# Nanobody mutations at a site on a Pseudomonas 3'-5' exonuclease

This site on a 3'-5' exonuclease from Pseudomonas poses a mixed chemical problem. Acidic and basic side chains lie among aromatic rings and small hydroxyl groups, spread over helices, loops and a strand. A binder must accommodate all of them while paying for the water it displaces.

Target sequence: MSKPRAEVAIDLETLSTSPAAKLLSIGAVAVCAATGQTIKFYTATSVASQPVRKTDASTLDWWSTQSPDARKAFDYAHSDECPTLAEGLTQLTDWLGKLGETHDVHVWGNGADFDIGILNHAYKEISPFVPWYFRNVRDMRTLYDITKRFGLEIKVPRVGTHHNALDDAQFQADVIMESLRQLDDLASQLRAADALAAELVGSA

Starting nanobody (VHH) sequence: EVQLVESGGGLVQAGGSLRLFCAASGFTFGDYDMAWLRQAPGKRREWVALIKDTGTTSYADSVKDRFTISRDNAKNTVSLQMNSLKPEDTAIYFCAREVRKRYDLWGQGTQVTVSS

Folding the sequences together gives this model.
């Protein structure tokens, strides 16, 4: 018996584009196509707990131009109330582990080289293992390229705050689900056309 | 050559309107998020509006409901319609390309001056 898949869109807010980037927050949205179930995860990770991880001046400059509302994750990650990186990663591990008891978990980054790459690097600080199977890593950039090349128009509403990790993860999860829906529809149309063609040949 | 060129700045009276344009060249414009920022005298450069490659828009609270960002991917342009202008909107306005929380390409800026 096989577990149904869960597609987990993961989005990070960071202070660098390096694999060694300081993390500000981790947002994740799991969706199951078979059941329509959606569950969410969010944590912030304190800058103070990450003294050796990298910060880029250009990324700090970018944050300095953002409105107060858009900077909430940045501001909270600099506060004394924010969980540590180790605490945030442990919470993510527990959340994915529980999901994995009932689902075949696949994790998506946008791109995977950024989100999953940074998480891989960060996890080395607390564990020899990451909480996903390496063959189950997926990339939003590949999905966007394929759907665009085959003329699929993927339209999903964007809700919430730009550069909020949970809202961005939700948008990415919605794109995954709409892409799968459209691909399933095309596959069904092809099967119907093949069945009709087989009937026509058989009746001749 | 990769560049952004702003136009449309000038002097306008308070309550008036102005439309800024940004012409992009040398890159696949439709694949990028584009932003308008501004810098008032003595202040830091601040974000004003963003339009994603998908067409989704967002605005700073100070300009919400008065400014409208739009893009025309066929013409490789981004524009900013500015209505109900106030003296505090006086600034140099910049068009910028945003990639992974960085502005990696900037226009020269265009001056907008709103007189009281």
């Amino acid at each position: 018996m096989s577990k149904p898949r869960a597609e987990v869109a993961i989005d990070l807010e960071t202070l660098s584009t390096s694999p060694a980037a300081k993390l500000l927050s981790i947002g994740a949205v799991a969706v199951c196509a078979a059941t329509g179930q959606t569950i969410k995860f969010y944590t912030a990770t304190s800058v103070a707990s990450q003294p050796v991880r990298k910060t880029d001046a250009s990324t700090l400059d970018w944050w300095s131009t953002q409105s107060p509302d858009a900077r909430k994750a940045f501001d909270y990650a600099h506060s004394d109330e924010c969980p540590t990186l180790a605490e945030g990663l442990t919470q993510l591990t527990d959340w994915l582990g529980k999901l994995g008891e009932t689902h075949d978990v696949h994790v998506w980054g946008n791109g995977a080289d950024f989100d999953i790459g940074i998480l891989n690097h960060a996890y080395k600080e607390i564990s020899p293992f990451v909480p996903w199977y390496f063959r189950n890593v997926r990339d939003m950039r590949t999905l966007y390229d394929i759907t665009k090349r085959f003329g699929l128009e993927i339209k999903v509403p964007r809700v919430g705050t730009h550069h909020n990790a949970l809202d961005d993860a939700q948008f990415q999860a919605d794109v995954i689900m709409e892409s799968l829906r459209q691909l399933d529809d095309l596959a069904s149309q092809l099967r119907a056309a093949d069945a009709l063609a087989a009937e026509l040949v058989g009746s001749a | 050559e990769v560049q952004l060129v702003e136009s449309g700045g000038g002097l306008v009276q308070a309550g008036g309107s102005l439309r800024l344009f940004c012409a992009a060249s040398g890159f696949t414009f439709g694949d990028y998020d584009m932003a308008w920022l501004r810098q008032a005298p003595g202040k830091r450069r601040e974000w004003v509006a963003l339009i994603k490659d998908t067409g989704t828009t967002s605005y700073a609270d100070s300009v919400k409901d008065r400014f409208t960002i739009s893009r025309d991917n066929a013409k490789n342009t981004v524009s900013l319609q500015m209505n109900s202008l106030k003296p505090e909107d006086t600034a140099i306005y910049f068009c910028a390309r945003e990639v992974r929380k960085r502005y990696d390409l900037w226009g020269q800026g265009t001056q907008v001056t709103v007189s009281s």

Residues are numbered sequentially along each chain, not by an antibody scheme. All structures and binding effects here come from computational models rather than measurements. Each design is made from, and compared with, the current lead, which is initially the starting nanobody.

## K to S at position 101

Mutating K to S at position 101, in CDR3, decreases predicted affinity. The lysine forms a salt bridge with target E13 and lies against target W62 and H163. Serine has neither the charge nor the reach, a plausible reason why the complex can no longer be modelled reliably. The mutation is dropped.

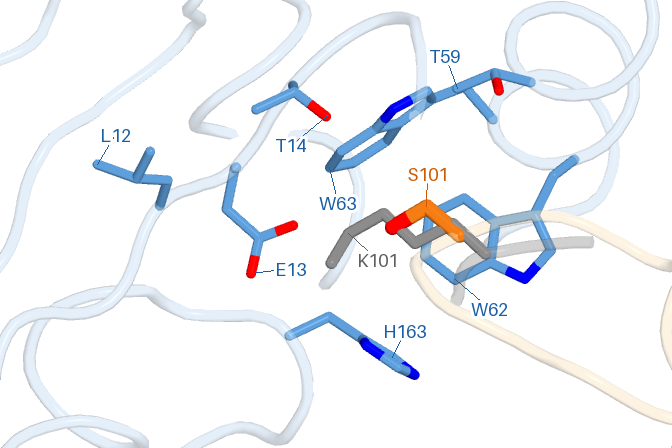
K to S at position 101 near target E13, W62 and H163, with the old side chain gray, the new one orange and target residues blue. Here and below, any dashes link polar atoms that lie close in one sampled model; the text goes by what most predictions agree on, which may be fewer bonds.

## T to S at position 56 and E to H at position 98

Computed binding goes down sharply with T to S at position 56 (CDR2) and E to H at position 98 (CDR3). Binder T56 only grazes target R158, whereas binder E98 hydrogen-bonds to and rests against target W62. No dependable binding arrangement emerges. Loss of the glutamate is the likelier cause, though neither mutation is isolated, and both are discarded.

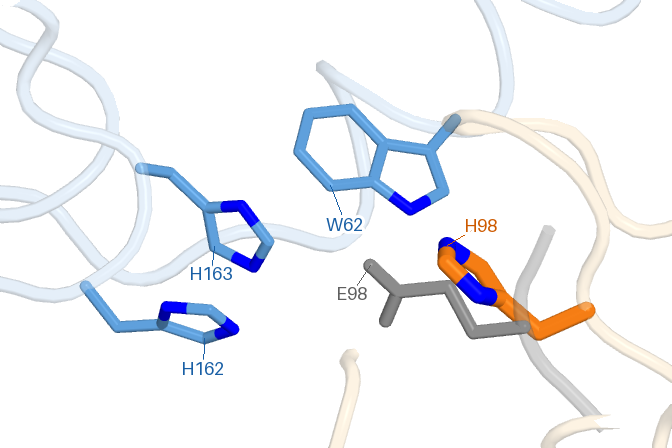
E to H at position 98, with target W62, H162 and H163.

## K to R at position 101

With K to R at position 101, predicted affinity is essentially unchanged. Arginine preserves the contacts with target E13 and W62, adds a salt bridge to target D168 and hydrogen-bonds to target H163. The cost of dehydrating these polar groups may offset the new interactions. The current lead keeps lysine.

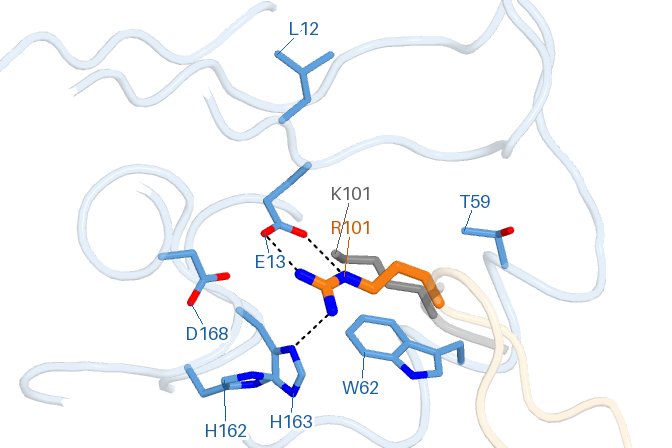
K to R at position 101, with target E13, W62, H163 and D168.

## R to M at position 100 and Y to L at position 103

The design combining R to M at position 100 and Y to L at position 103, both in CDR3, is predicted to bind far worse. Binder R100 pairs with target D113 and contacts target T17 and F114, despite the like charge of target R141 nearby. Binder Y103 lies on target W62 and T65 and hydrogen-bonds to target T65 and Q66. The replacements lack these polar groups, and the nanobody's placement becomes uncertain. Either could be responsible, and neither is retained.

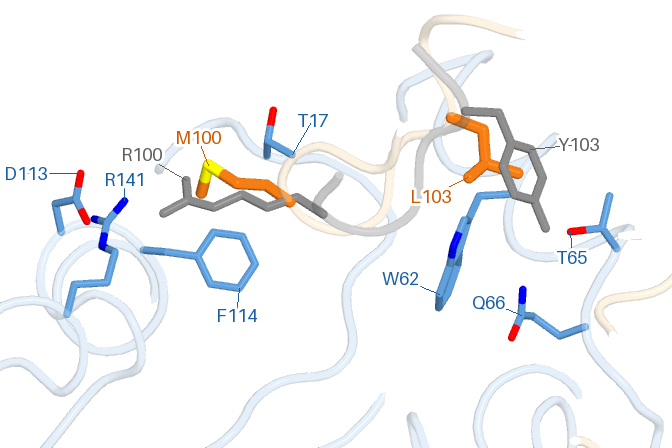
R to M at position 100 and Y to L at position 103, with target W62, T65, Q66, D113 and F114.

## S to L at position 58

Computed binding holds steady after the mutation S to L at position 58, in the binder's CDR2. Serine only brushes target H162, while leucine packs against both H162 and R158, and binder R102 gains contact with target T17. The added packing brings no evident benefit, so serine stays.

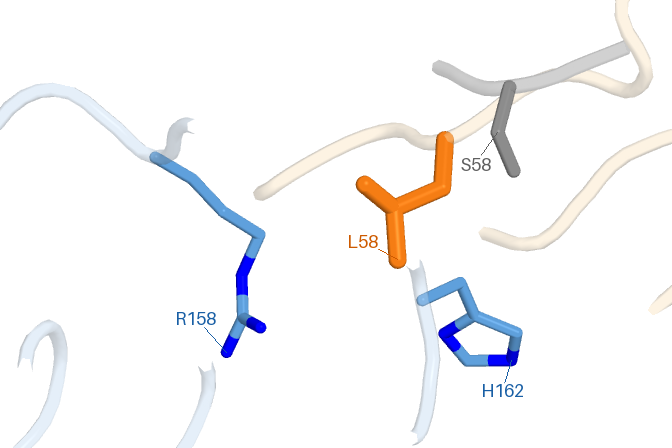
S to L at binder position 58, with target R158 and H162.

## R to V at position 102

Predicted affinity increases with R to V at position 102, in CDR3. Both side chains rest on helical target S58, so the contacts do not explain the difference. Valine may supply the same packing without immobilizing a long, charged side chain. This design becomes the current lead.

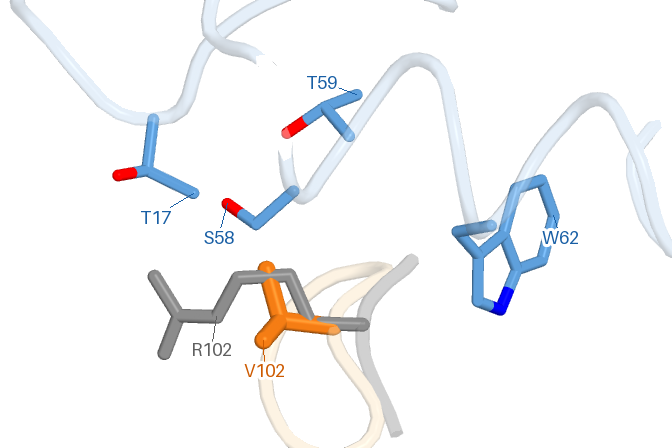
R to V at position 102, with target T17, S58, T59 and W62.

## Y to A at position 103

Changing Y to A at position 103 causes a large decrease in predicted affinity. Alanine removes the ring that covers target W62 and T65 and the capacity for side-chain hydrogen bonding near target T65 and Q66. The model no longer settles on a trustworthy complex. This single mutation shows that the tyrosine matters to the prediction, and Y103 is kept.

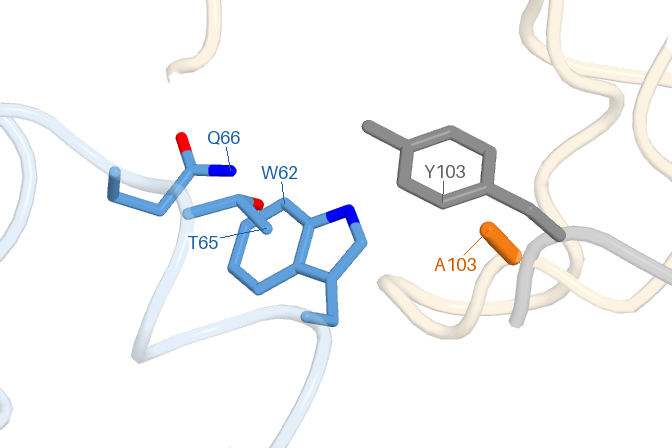
Y to A at position 103, with target W62, T65 and Q66.

## K to I at position 101

The design with K to I at position 101 is predicted to bind better. It gives up the salt bridge to target E13 and contacts with target W63 and H163, and isoleucine instead packs against target T14, T17, T59 and W62. Elsewhere, binder T54 meets target Y144, and binder W47 loses its packing on target T65.

Threonine methyl groups and a tryptophan ring apparently reward branched, nonpolar bulk more than E13 rewards charge. Serine offers neither. The mutation joins V102 in the current lead.

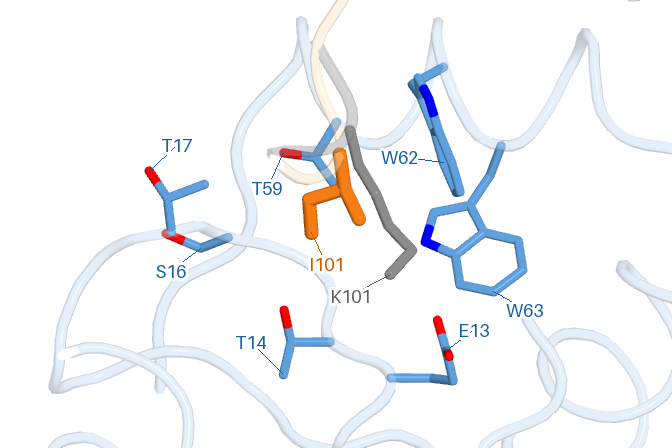
K to I at position 101, with target E13, T14, T17, T59 and W62.

## L to V at position 50 and K to E at position 52

Computed binding goes up when L to V at position 50 accompanies K to E at position 52, both in CDR2. Lysine has no persistent target partner, but glutamate forms a salt bridge with target R158. Valine retains only marginal contact with target H162, where leucine packed, and binder Y103 loses its hydrogen bond to target T65. The charge reversal is the more plausible source of the gain, although it is not tested alone. Both mutations are carried forward.

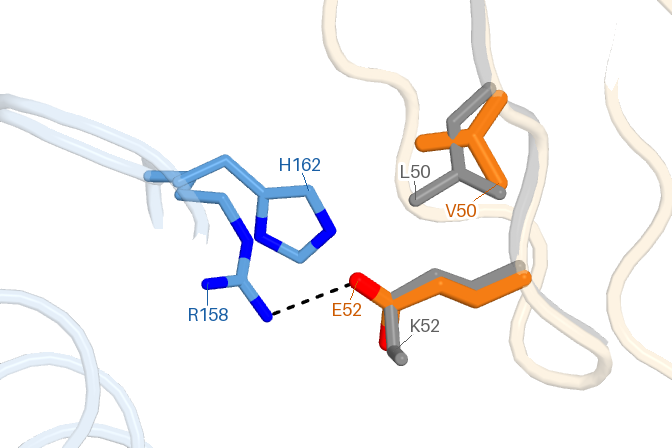
L to V at position 50 and K to E at position 52, with target R158 and H162.

## E to K at position 52 and I to K at position 101

Together, E to K at position 52 and I to K at position 101 make computed binding go down steeply. The salt bridge to target R158 disappears. Binder K101 regains target E13 and lies on W62 and W63, but leaves the threonines, while binder E98 adds packing on target W62. Both reversions probably contribute, and the current lead is unchanged.

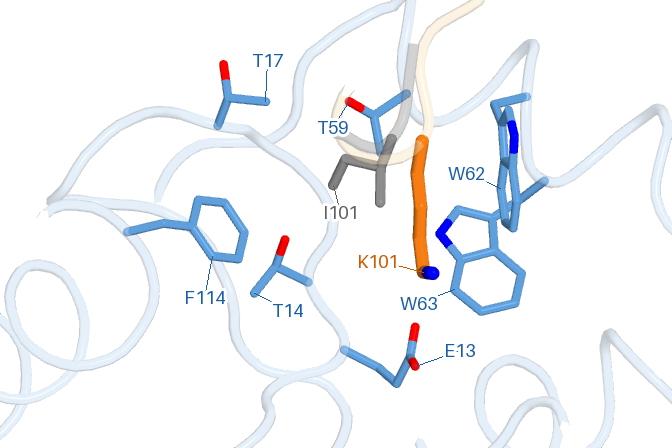
I to K at position 101, with target E13, T14, T17, T59 and W62.

## T to I at position 54

The mutation T to I at position 54, in CDR2, leaves predicted affinity about level. Either residue lies against helical target Y144. A new salt bridge between binder D53 and target R141 brings no net benefit, and threonine is retained.

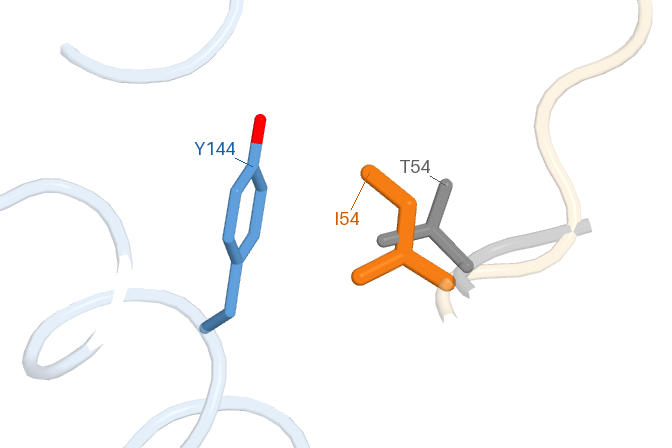
T to I at position 54, with target Y144.

## T to L at position 54

A design carrying T to L at position 54 is predicted to bind about as well as the current lead. Leucine takes over the contact with target Y144, suggesting that this ring tolerates greater hydrophobic bulk without rewarding it. The mutation is not adopted.

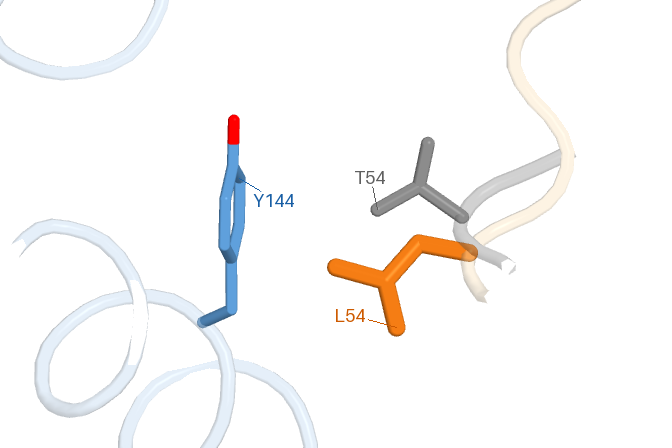
T to L at position 54, with target Y144.

## I to P at position 101

Predicted affinity decreases with I to P at position 101. Proline still contacts target T17, T59 and W62, but exchanges T14 for F114. The adjacent binder R100 leaves target T17, D113 and F114 and pairs with target D11 and E13, while binder T56 gains target R158. Proline's constrained backbone may reshape CDR3, so nonpolar character alone seems insufficient. Isoleucine stays.

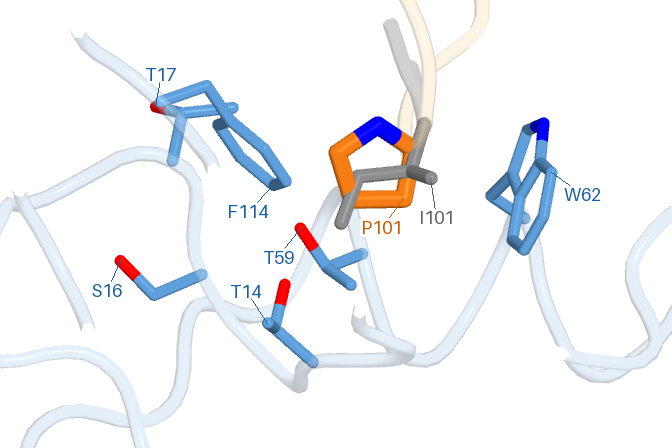
I to P at position 101, with target T14, T17, T59, W62 and F114.

## E to A at position 98 and V to L at position 102

Pairing E to A at position 98 with V to L at position 102 gives a design predicted to bind much worse. Alanine cannot reproduce the hydrogen bond to target W62, leucine adds bulk beside target S58, and the binding mode becomes unclear. Since position 102 also accommodates the larger arginine, suspicion falls on the lost glutamate, without proof. Both mutations are rejected.

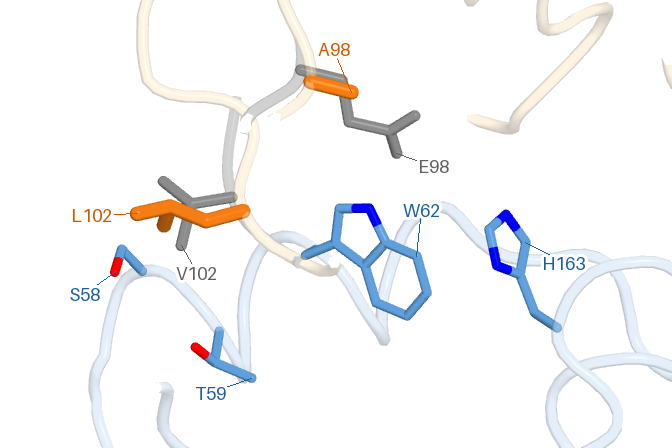
E to A at position 98 and V to L at position 102, with target S58, T59 and W62.

## V to L at position 50 and I to K at position 101

Computed binding goes down with V to L at position 50 and I to K at position 101. Leucine restores packing on target H162, and lysine again trades the threonines for target E13. Binder E98 adds packing on target W62 and binder Y103 recovers its hydrogen bond to target T65, but binder R100 loses target T17. The decrease is milder than when K101 returns alongside K52, consistent with a useful role for E52. Neither mutation is kept.

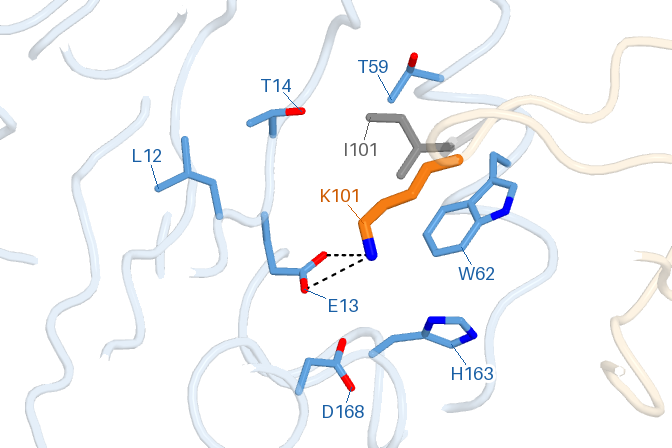
I to K at position 101, with target E13, T14, T59 and W62.

## The final design and what the target favors

The best design overall carries L to V at position 50, K to E at position 52, K to I at position 101 and R to V at position 102. It is predicted to bind far better than the starting nanobody, with a confidently modelled interface.

Final sequence: EVQLVESGGGLVQAGGSLRLFCAASGFTFGDYDMAWLRQAPGKRREWVAVIEDTGTTSYADSVKDRFTISRDNAKNTVSLQMNSLKPEDTAIYFCAREVRIVYDLWGQGTQVTVSS

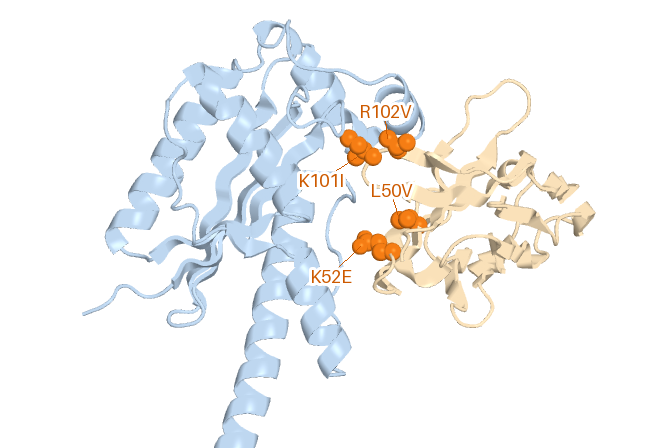
The final complex, with the target pale blue, the binder pale orange and side chains that differ from the start as orange spheres.

The predictions favor a CDR3 built around target W62. Binder position 103 suits tyrosine, which covers target W62 and T65 and hydrogen-bonds to Q66. Position 101 prefers a branched hydrophobe against target W62 and the threonines, and position 102 does better with compact valine than with arginine. Binder E98, hydrogen-bonded to target W62, and binder R100, paired with target D113, appear worth preserving, though each is changed only in double mutants.

In CDR2, the predictions favor an acid at position 52 facing target R158, tested together with valine at position 50. Larger hydrophobes at binder positions 54 and 58 add no computed benefit. Framework L37 and W47 support the interface at target T65, the latter through a backbone hydrogen bond.

The changes to avoid are truncating Y103, placing serine or proline at position 101, and giving up that position's nonpolar packing for a salt bridge to target E13.